The binder, an antibody Fv, covered a patch of strands and neighbouring loops on an FeS cluster biogenesis domain-containing protein from Pseudomonadota. Exposed glycines lay along the strand portion of this surface, while the loops carried several aspartates and an arginine. All structures were computed rather than measured, and each change in binding reflects how a structure prediction model scored that variant's interface.

Target sequence: MFKITPEAAMQIKKNNTDNLPLRVAAKYEEDGSIHYGMGFDDRGLDEDITIKSEGIDIVIEASSIPILNDTTLDYAKLDGDDQSFIFINPKDPNYKAPTE

Starting Fv: VH: EVQLQQSGPELVQPGASVKISCKTSGYTSNLLAMHWVKQSHGKSLEWIGGINLRTDKASYKQSFKDKATLTVDKSSSTAYMELNSLTSEDSAVYYCATYGGAYWGQGTLVTVSA VL: DILLTQSPAILSVSPGERVSFSCRASQSVSFMFHWFQQRINGSPRLLIEYIDKLASGIPSRFSGSGSGTDFTLTINSVESEDIADYYCQQRFLNPRTFGSGTKLEIK

The predicted pose of the binder on its target:
């Protein structure tokens, strides 16, 4: 359901100096927009959902699953800027389809 | 339940080294890293570094890169921090912590005498 | 390094009062933001993780809120056992950093 691109996986491996799983979360703001978060975490798998995408262990907080369903984490240029991590989520009111 | 037991207090001379231990007991299947934190008297907490318990790879705050060495002995479930070339500025309580800060050792007081 | 600025340095309140602790980050820390309590002679104790999630065993009078760079810890009815120092922490980027702390005093 949630997945990452090969480009995102490559950059995650470069950034993960602690060799820890990637934690991903999302929540709705009061205005209906979605706030995304990512980070490397040393916490295990209590009530979290664990998936593997592109060889990366990903930990997703259970409350984030409805929001992150059908979401893809990519590492790409948006509007000609330097590459950054972007969340591609069709349910996000600020969603802008990538130009490929 | 996880418990972290640290070695006892140390009184040492300037220039010496000290090695602090942190032994993990209890259920440990989802502990991924051990972190070390310094707290000088009356001051805030300062992250020193962390060690991945699966790969043995350590990372350090830059100011501690030449001061601290983190290791782990998996057979005894014990993590270690060695502090070298001690000065009075190294006098502090040192904690080990894991599982996102849910488990902390009791702290080890290091006093570097003048 | 990400600087966490806690204010005020000291809060002095009566039992039963509602108190709030402020922590501001020098840049966004995403959701990798946590609160700790440290009683005198004690080790830090995790109160709130990931901004607003109550840690295991922590009374429901504690709550967290915030986003981006501004974060708040709240005790809705202070009890005498809450006398402690309170620290915020970010784990978004290494080095992981803590705030300077807020001491809670109870009259």
């Amino acid at each position: 359901m949630f997945k990452i691109t090969p480009e995102a996986a490559m950059q995650i491996k470069k950034n993960n100096t602690d060799n820890l799983p990637l934690r991903v979360a999302a929540k709705y703001e009061e205005d209906g927009s979605i706030h995304y978060g990512m980070g490397f975490d040393d916490r295990g798998l209590d009530e979290d959902i664990t998936i593997k995408s592109e060889g990366i262990d990903i930990v997703i907080e259970a409350s984030s699953i409805p929001i992150l369903n059908d979401t893809t984490l990519d590492y790409a240029k948006l509007d000609g800027d330097d590459q950054s991590f972007i969340f591609i989520n069709p349910k996000d009111p600020n969603y802008k389809a990538p130009t490929e | 339940e996880v418990q972290l037991q640290q070695s006892g207090p140390e009184l040492v001379q300037p220039g010496a080294s000290v090695k602090i231990s942190c032994k993990t007991s209890g259920y440990t299947s989802n502990l991924l890293a051990m972190h070390w934190v310094k707290q000088s008297h009356g001051k805030s907490l300062e992250w020193i570094g962390g060690i991945n318990l699966r790969t043995d790879k350590a990372s350090y705050k830059q100011s501690f890169k030449d001061k601290a060495t983190l290791t782990v002995d998996k057979s005894s479930s014990t993590a270690y921090m060695e502090l070298n070339s001690l000065t009075s500025e190294d006098s502090a309580v040192y904690y080990c912590a894991t599982y996102g800060g849910a488990y902390w050792g009791q702290g080890t007081l290091v006093t570097v005498s003048a | 390094d990400i600087l966490l600025t806690q204010s005020p340095a000291i809060l002095s309140v009566s039992p039963g009062e509602r108190v709030s602790f402020s922590c501001r980050a020098s840049q966004s820390v995403s959701f990798m933001f946590h609160w700790f309590q440290q009683r005198i002679n004690g080790s830090p104790r995790l109160l709130i993780e990931y901004i607003d999630k109550l840690a295991s065993g922590i009374p429901s009078r504690f709550s967290g809120s915030g986003s981006g760079t501004d974060f708040t810890l709240t005790i809705n009815s202070v009890e005498s056992e809450d006398i402690a120092d309170y620290y915020c922490q970010q784990r978004f980027l290494n080095p992981r950093t803590f705030g300077s702390g807020t001491k809670l005093e109870i009259k």

Residues are numbered sequentially along each chain, not by an antibody scheme. H: marks the heavy chain and L: the light chain, and target residues have no prefix. At the start, the heavy chain faced the loops at D18–P21 and D42–D46, while the light chain covered R23, A25 and G37–G39 and reached D18, D41–R43 and E61. Each round altered the template, the best design up to that point, and was judged against it.

## Round 1

H:A33M + H:D56R + L:F31Y was predicted to boost binding greatly and became the template. In CDR-H1, alanine 33 had only grazed L20 and D42, whereas methionine lay against both and reached D18. In CDR-L1, the tyrosine kept the phenylalanine's contacts with R23, A25, G37 and M38, and added a hydrogen bond to R23 and contact with E61. H:56, in CDR-H2, made no persistent contact as either residue. Elsewhere, H:L32 gained L20 and L:Y50 gained R43 and L45, while H:N30 stopped resting on G44 and H:G100 lost its backbone hydrogen bond to D42. Fuller packing may have helped, but no single replacement could be credited.

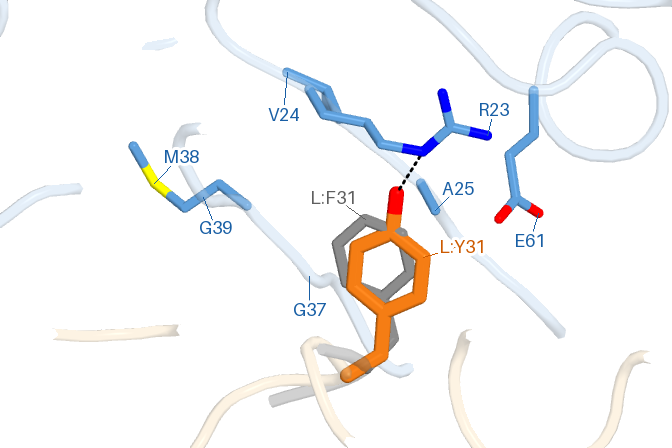
L:F31Y beside R23, A25, G37, M38 and E61, with the old side chain gray, the new one orange and target residues blue. These views use one predicted model apiece and draw its polar contacts as dashes; a bond that most other predictions lack is treated as absent in the text.

## Round 2

L:Y31I was predicted to stabilize the complex further and was carried forward. The isoleucine kept contact with R23 and G37 but gave up A25, M38, E61 and the hydrogen bond to R23. Meanwhile L:R91, in CDR-L3, gained a salt bridge to D42. A compact aliphatic side chain may have let the light chain sit better against the strands, even though it touched less of them.

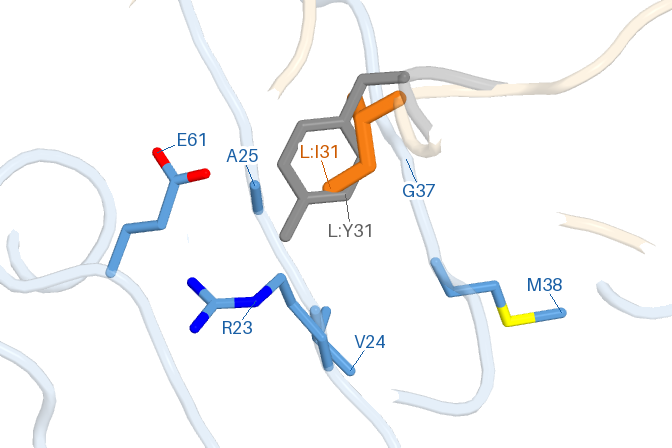
L:Y31I with R23, A25, G37, M38 and E61.

## Round 3

H:L32R + H:M33A + L:R91Q was predicted to be severely damaging and was discarded. H:R32 retained P21 and D42 but lost L20, and H:A33 kept only D42, so both positions withdrew from the D18–L20 loop. The neutral L:Q91 merely brushed F40 and D42, where arginine had formed salt bridges with D41 and D42. H:G100 regained its backbone bond to D42. Lost hydrophobic contact and lost charge pairing were both plausible causes.

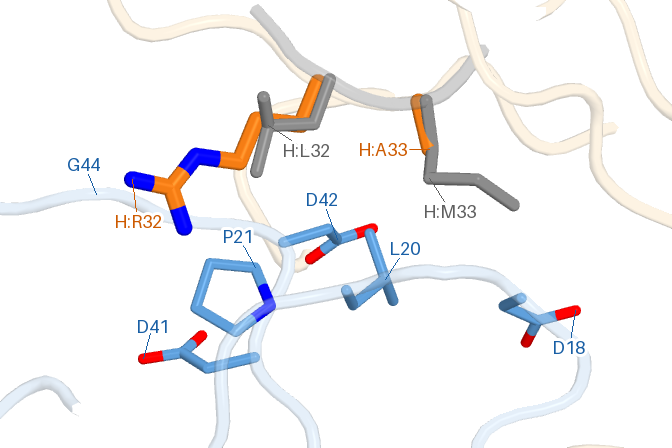
H:L32R and H:M33A among D18, L20, P21, D41, D42 and G44.

## Round 4

H:Y99N was superior by the score and entered the template. In the previous template, this CDR-H3 tyrosine had rested against R43 and G44 and hydrogen-bonded to the G44 backbone. Asparagine preserved the bond and the R43 contact without leaning on G44. A smaller polar group may have suited this loop better than a ring, although the contacts alone did not explain the gain.

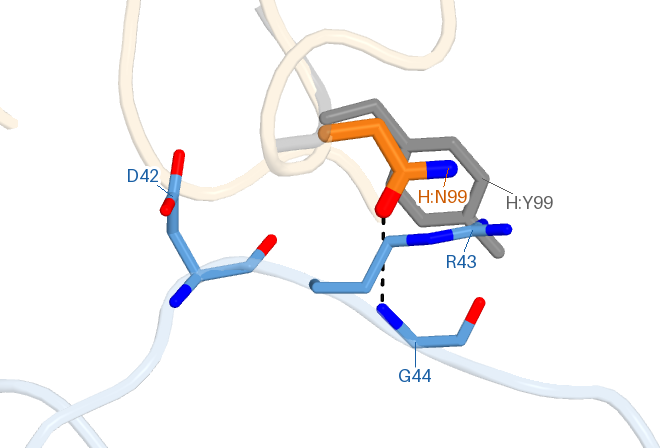
H:Y99N next to D42, R43 and G44.

## Round 5

H:N99Q was predicted to be tolerated, with no clear gain, so asparagine stayed. Glutamine made the same contact with R43 and the same hydrogen bond to the G44 backbone. The site apparently accepted an amide of either length.

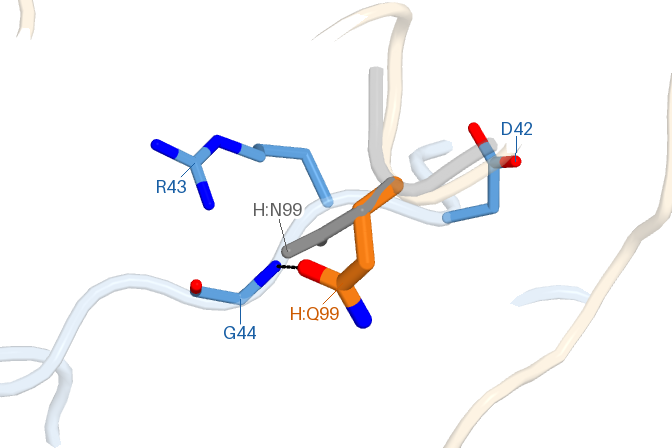
H:N99Q alongside D42, R43 and G44.

## Round 6

L:S30Y was predicted to destabilize the complex sharply and was not kept. The CDR-L1 serine had hydrogen-bonded to the M38 backbone, and tyrosine exchanged that bond for contact with G37. L:F92 gained contact with G39, but H:N99 slipped off R43 and L:K53 off L45. The ring probably could not serve the strand backbone as the short polar side chain had, and its bulk may have shifted the Fv.

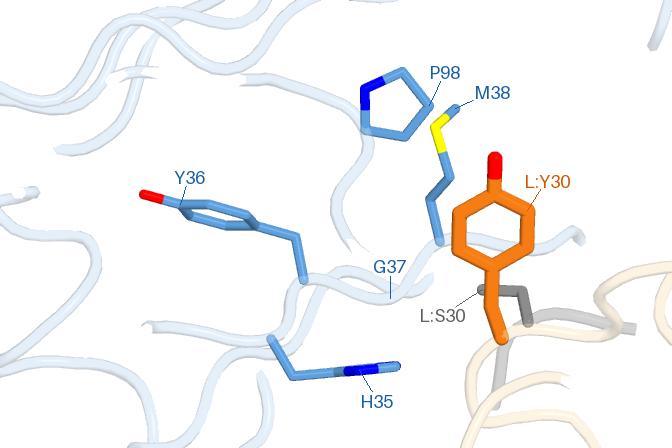
L:S30Y near the target's H35, Y36, G37, M38 and P98.

## Round 7

H:R54Q + L:S30K + L:N94R was predicted to diminish binding, and the template was retained. H:54, in CDR-H2, had no lasting contact before or after. L:K30 lost the hydrogen bond to M38 and scarcely reached that residue. In CDR-L3, L:N94 had hydrogen-bonded to D18, whereas arginine lay against D18, formed a salt bridge with it and hydrogen-bonded to T17. L:R91 also lost its bridge to D42. The new charge pair evidently did not offset the costs, which could not be assigned to one replacement.

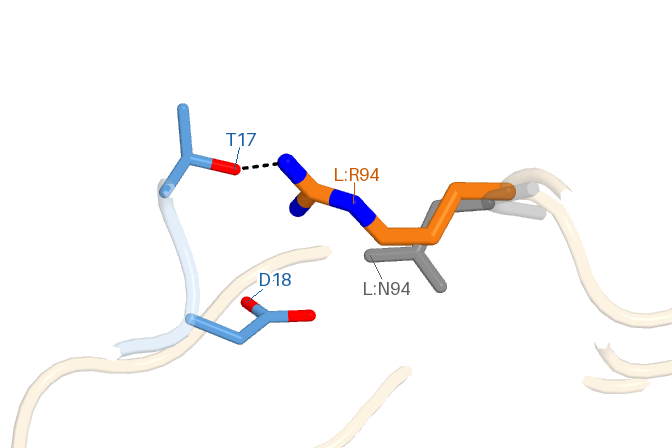
L:N94R with T17 and D18.

## Round 8

With L:I31L the score was essentially unchanged, and isoleucine remained. Leucine touched R23 and G37 as before and additionally reached M38. Either aliphatic isomer seemed to fit, and the wider contact brought no evident benefit.

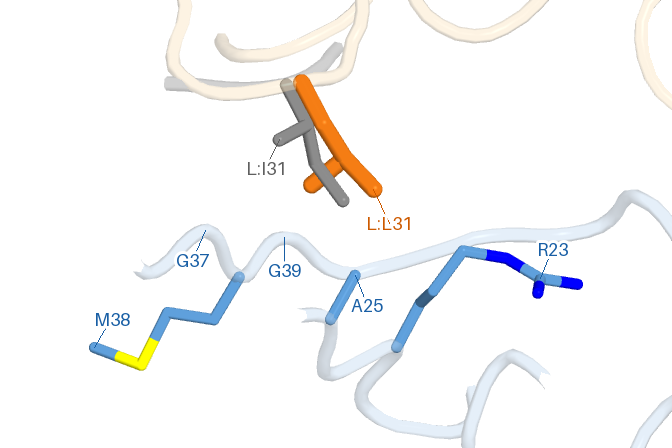
L:I31L beside R23, A25, G37, M38 and G39.

## Round 9

H:G100Y was far inferior by the score and was rejected. The CDR-H3 glycine had only skimmed D42 and R43, while tyrosine pressed against D41, D42 and R43. Its neighbours changed too. H:N99 lost its bond to the G44 backbone, and L:Y50, in CDR-L2, lost its hydrogen bond to R23 and its packing against R43, bonding instead to the R43 backbone. Filling this space appeared to disturb more useful interactions around it.

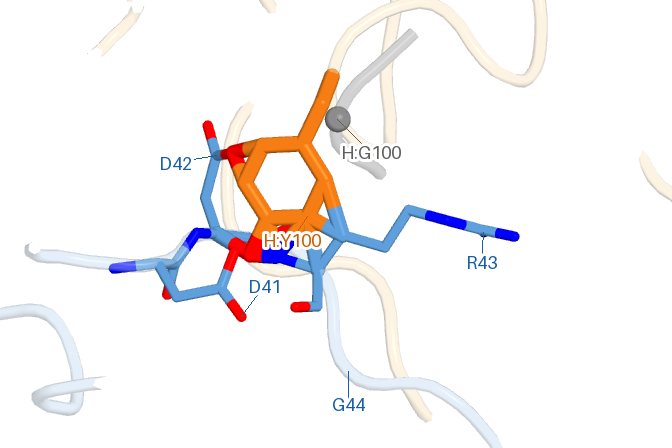
H:G100Y with D41, D42, R43 and G44.

## Round 10

H:G100N was predicted to be damaging, so glycine was retained. Asparagine made firmer contact with D42 and R43, and L:I31 and L:E49 picked up A25 and L45, respectively. However, H:N99 again lost its bond to G44, and L:Y50 underwent the same rearrangement as in round 9. The smaller side chain cost less than tyrosine but seemingly still crowded the loop.

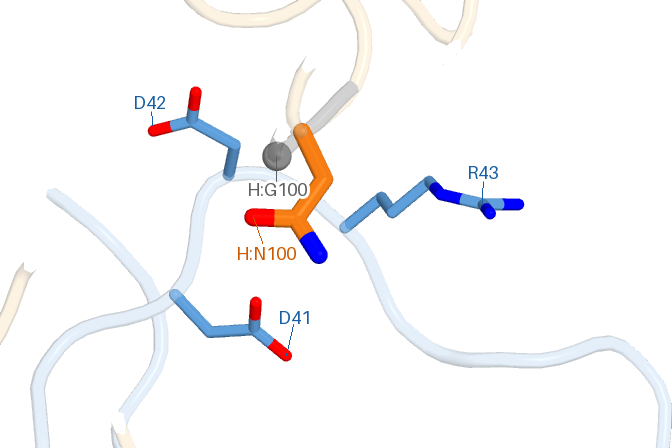
H:G100N next to D41, D42 and R43.

## Round 11

L:M32H was predicted to diminish binding substantially and was set aside. The CDR-L1 methionine had lain across G39 and D41. Histidine kept both contacts and added R23, but H:M33 lost D18 and H:N99 lost R43. A flexible, nonpolar chain may have followed the surface over G39 better than a rigid, polar ring, with the misfit felt as far away as the heavy chain.

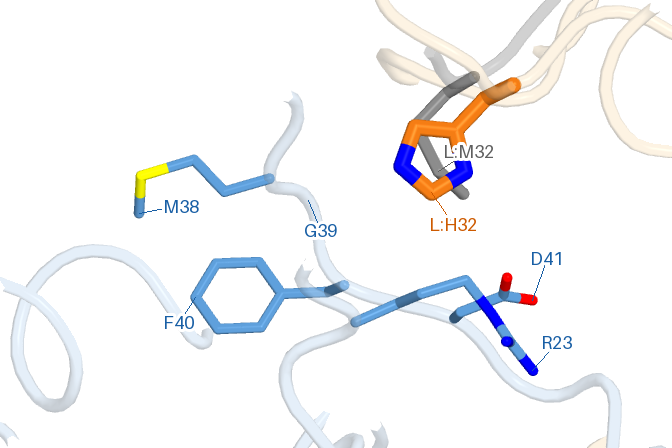
L:M32H among R23, M38, G39, F40 and D41.

## Round 12

L:S30D + L:I31V + L:R91K was predicted to destabilize the complex markedly, leaving the template in place. L:D30 preserved the bond to the M38 backbone and added contact with G37. L:V31 kept G37 but traded R23 for A25. L:K91 paired only with D41, whereas arginine's broad guanidinium group had also engaged D42. The contacts of H:N99 with R43 and L:K53 with L45 disappeared as well. Weaker charge pairing was one possible cause, but it was not tested alone.

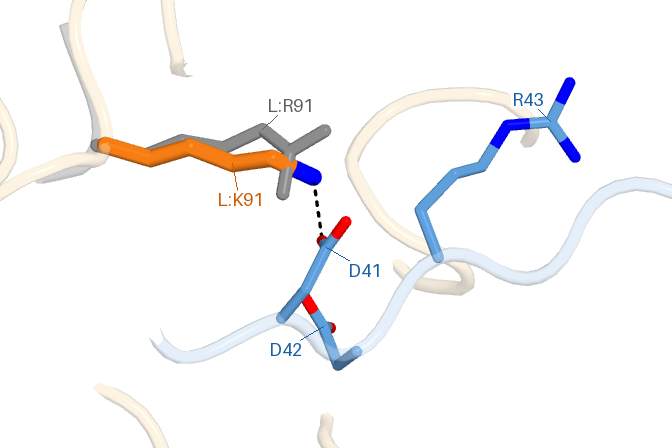
L:R91K with D41, D42 and R43.

## Round 13

L:K53R was predicted to be neutral and was not adopted. Like the lysine, this CDR-L2 arginine rested on L45 and formed a salt bridge with E61, and it also paired with E47. Either long cation seemed adequate, perhaps because an additional bridge is worth little when water competes for the charges.

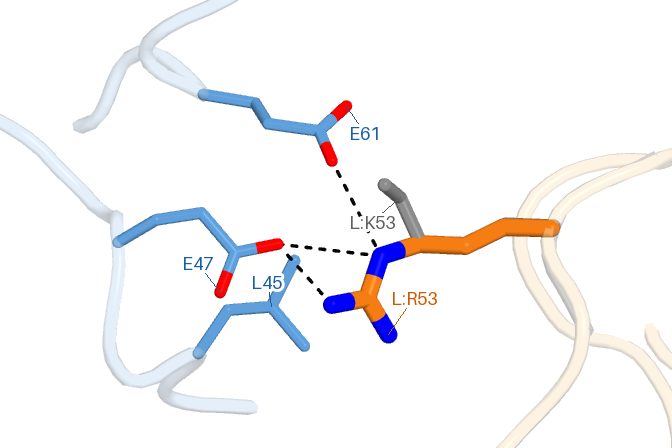
L:K53R beside L45, E47 and E61.

## Round 14

L:S30D + L:I31F + L:N94S proved inferior by the score and was dropped. L:D30 again bonded to the M38 backbone and touched G37. L:F31 extended the isoleucine's contacts to A25 and M38, while the shorter L:S94 lost the hydrogen bond to D18. In addition, L:M32 came away from G39 and L:R91 lost its bridge to D42. That bridge had also been absent with tyrosine at L:31, suggesting a cost of aromatic bulk, but the missing D18 bond could equally have mattered.

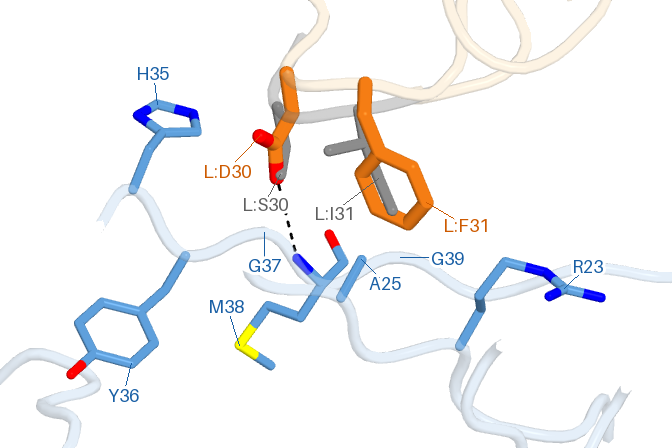
L:I31F and L:S30D with R23, A25 and the target's H35–G39 stretch.

## Round 15

H:L32H was predicted to be tolerated without improving the template, which kept leucine. Histidine reproduced the contacts with L20, P21 and D42. Covering this spot may have mattered more than having a strictly aliphatic side chain.

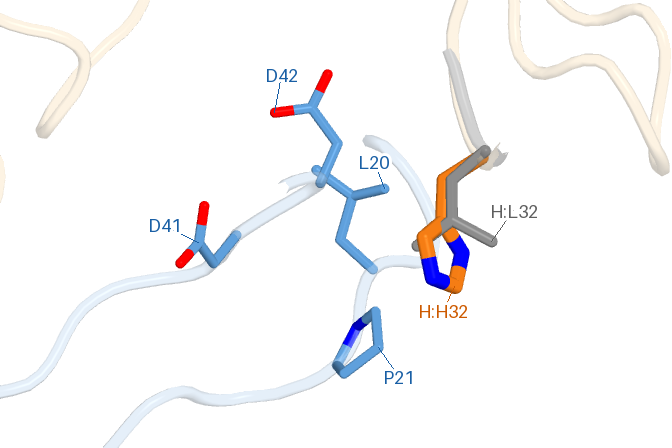
H:L32H near L20, P21, D41 and D42.

## Round 16

H:G100L was predicted to be highly damaging and was discarded. Leucine settled against R43, which glycine had only grazed, and L:I31 gained A25, but L:Y50 again lost its hydrogen bond to R23. Aromatic, polar and aliphatic replacements at H:100 had now all broken that bond and scored lower. This suggested a need for glycine's small size or backbone freedom.

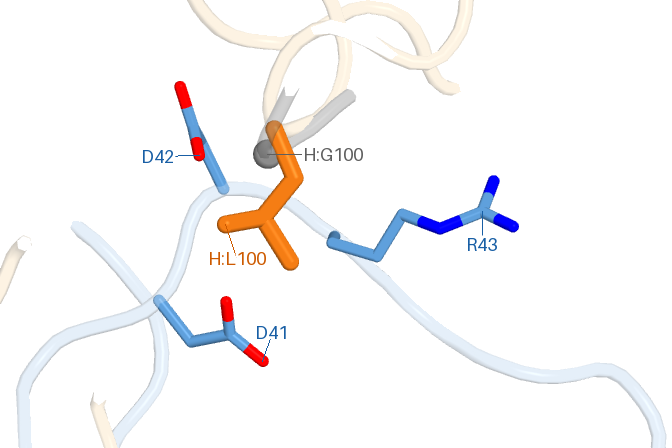
H:G100L alongside D41, D42 and R43.

## Round 17

H:N99Y + L:I31F + L:R91Q was predicted to destabilize the complex and was not carried forward. H:Y99 stayed against R43 but hydrogen-bonded to it instead of to the G44 backbone. L:F31 exchanged R23 for A25 while keeping G37, and L:Q91 forfeited the salt bridges to D41 and D42. L:Y50 lost its bond to R23 and gained one to the G44 backbone. The result agreed with the earlier preference for smaller residues at H:99 and L:31, although the lost charge could also have contributed.

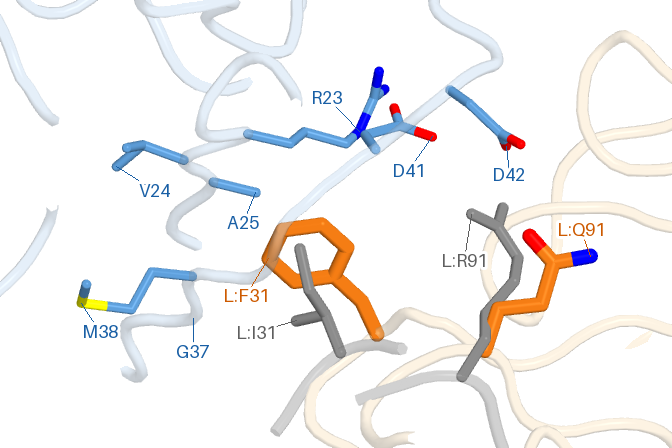
L:I31F and L:R91Q with R23, A25, G37, M38, D41 and D42.

## Round 18

L:S30D on its own left the score about level, and serine was kept. Aspartate maintained the hydrogen bond to the M38 backbone and added contact with G37. Unlike tyrosine and lysine, it was short and polar like serine, which probably allowed the bond to survive. The declines in rounds 12 and 14 therefore more likely arose from the accompanying replacements or their combination.

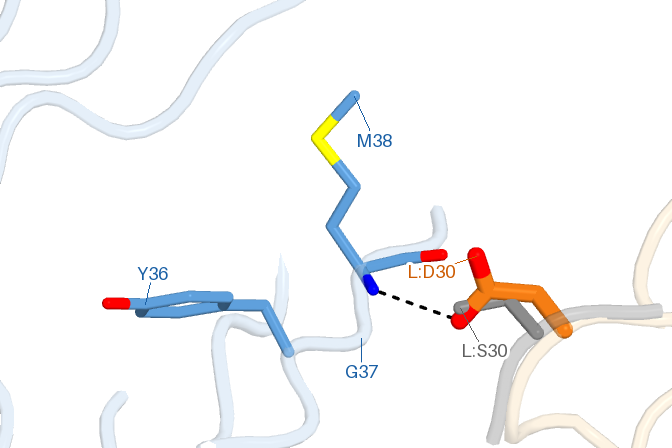
L:S30D beside Y36, G37 and M38.

## The resulting design

The best design was the template established in round 4, differing from the start by H:A33M + H:D56R + H:Y99N + L:F31I. It was far superior to the starting Fv by the score, and its interface was predicted with confidence.

Final Fv: VH: EVQLQQSGPELVQPGASVKISCKTSGYTSNLLMMHWVKQSHGKSLEWIGGINLRTRKASYKQSFKDKATLTVDKSSSTAYMELNSLTSEDSAVYYCATNGGAYWGQGTLVTVSA VL: DILLTQSPAILSVSPGERVSFSCRASQSVSIMFHWFQQRINGSPRLLIEYIDKLASGIPSRFSGSGSGTDFTLTINSVESEDIADYYCQQRFLNPRTFGSGTKLEIK

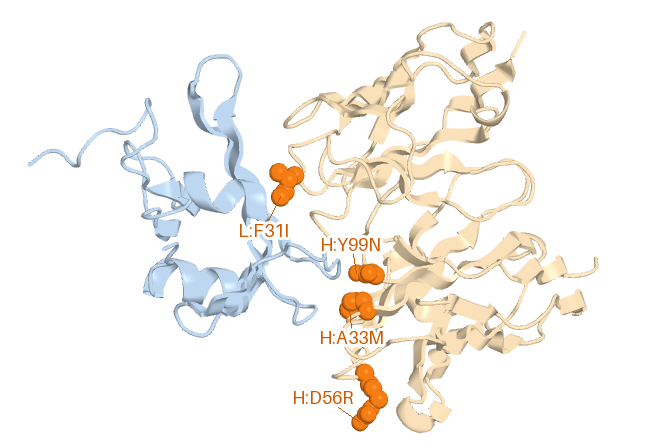
The whole final complex, with the target pale blue, the binder pale orange and side chains that differ from the start shown as orange spheres.

## What the predictions favored

At the D41–G44 loop, the predictions favored complementary charges and little added bulk. L:R91 paired with D41 and D42, L:R96 with D42 and L:E49 with R43, while H:H35 hydrogen-bonded to D42 and L:Y50 to both D41 and R23. Every variant lacking L:R91 scored lower, though each carried other replacements. H:99 did best with an amide bonded to the G44 backbone, and H:100 with glycine.

Over the strands, the preferred residues were serine or aspartate at L:30 to bond with the M38 backbone, isoleucine or leucine at L:31 against R23 and G37, and methionine at L:32 over G39. Nearby, L:D52 paired with K27, and either lysine or arginine served at L:53 opposite E61.

The D18–P21 loop was covered by leucine or histidine at H:32 and methionine at H:33, the latter introduced only in combination. H:N52, H:S59 and L:N94 supplied hydrogen bonds to D18.

The changes to avoid, by these predictions, were a side chain at H:100, tyrosine at L:30 and histidine at L:32, with milder penalties for tyrosine at L:31 or H:99. Extra contacts were a poor guide in themselves, and often came at the expense of neighbouring hydrogen bonds and salt bridges.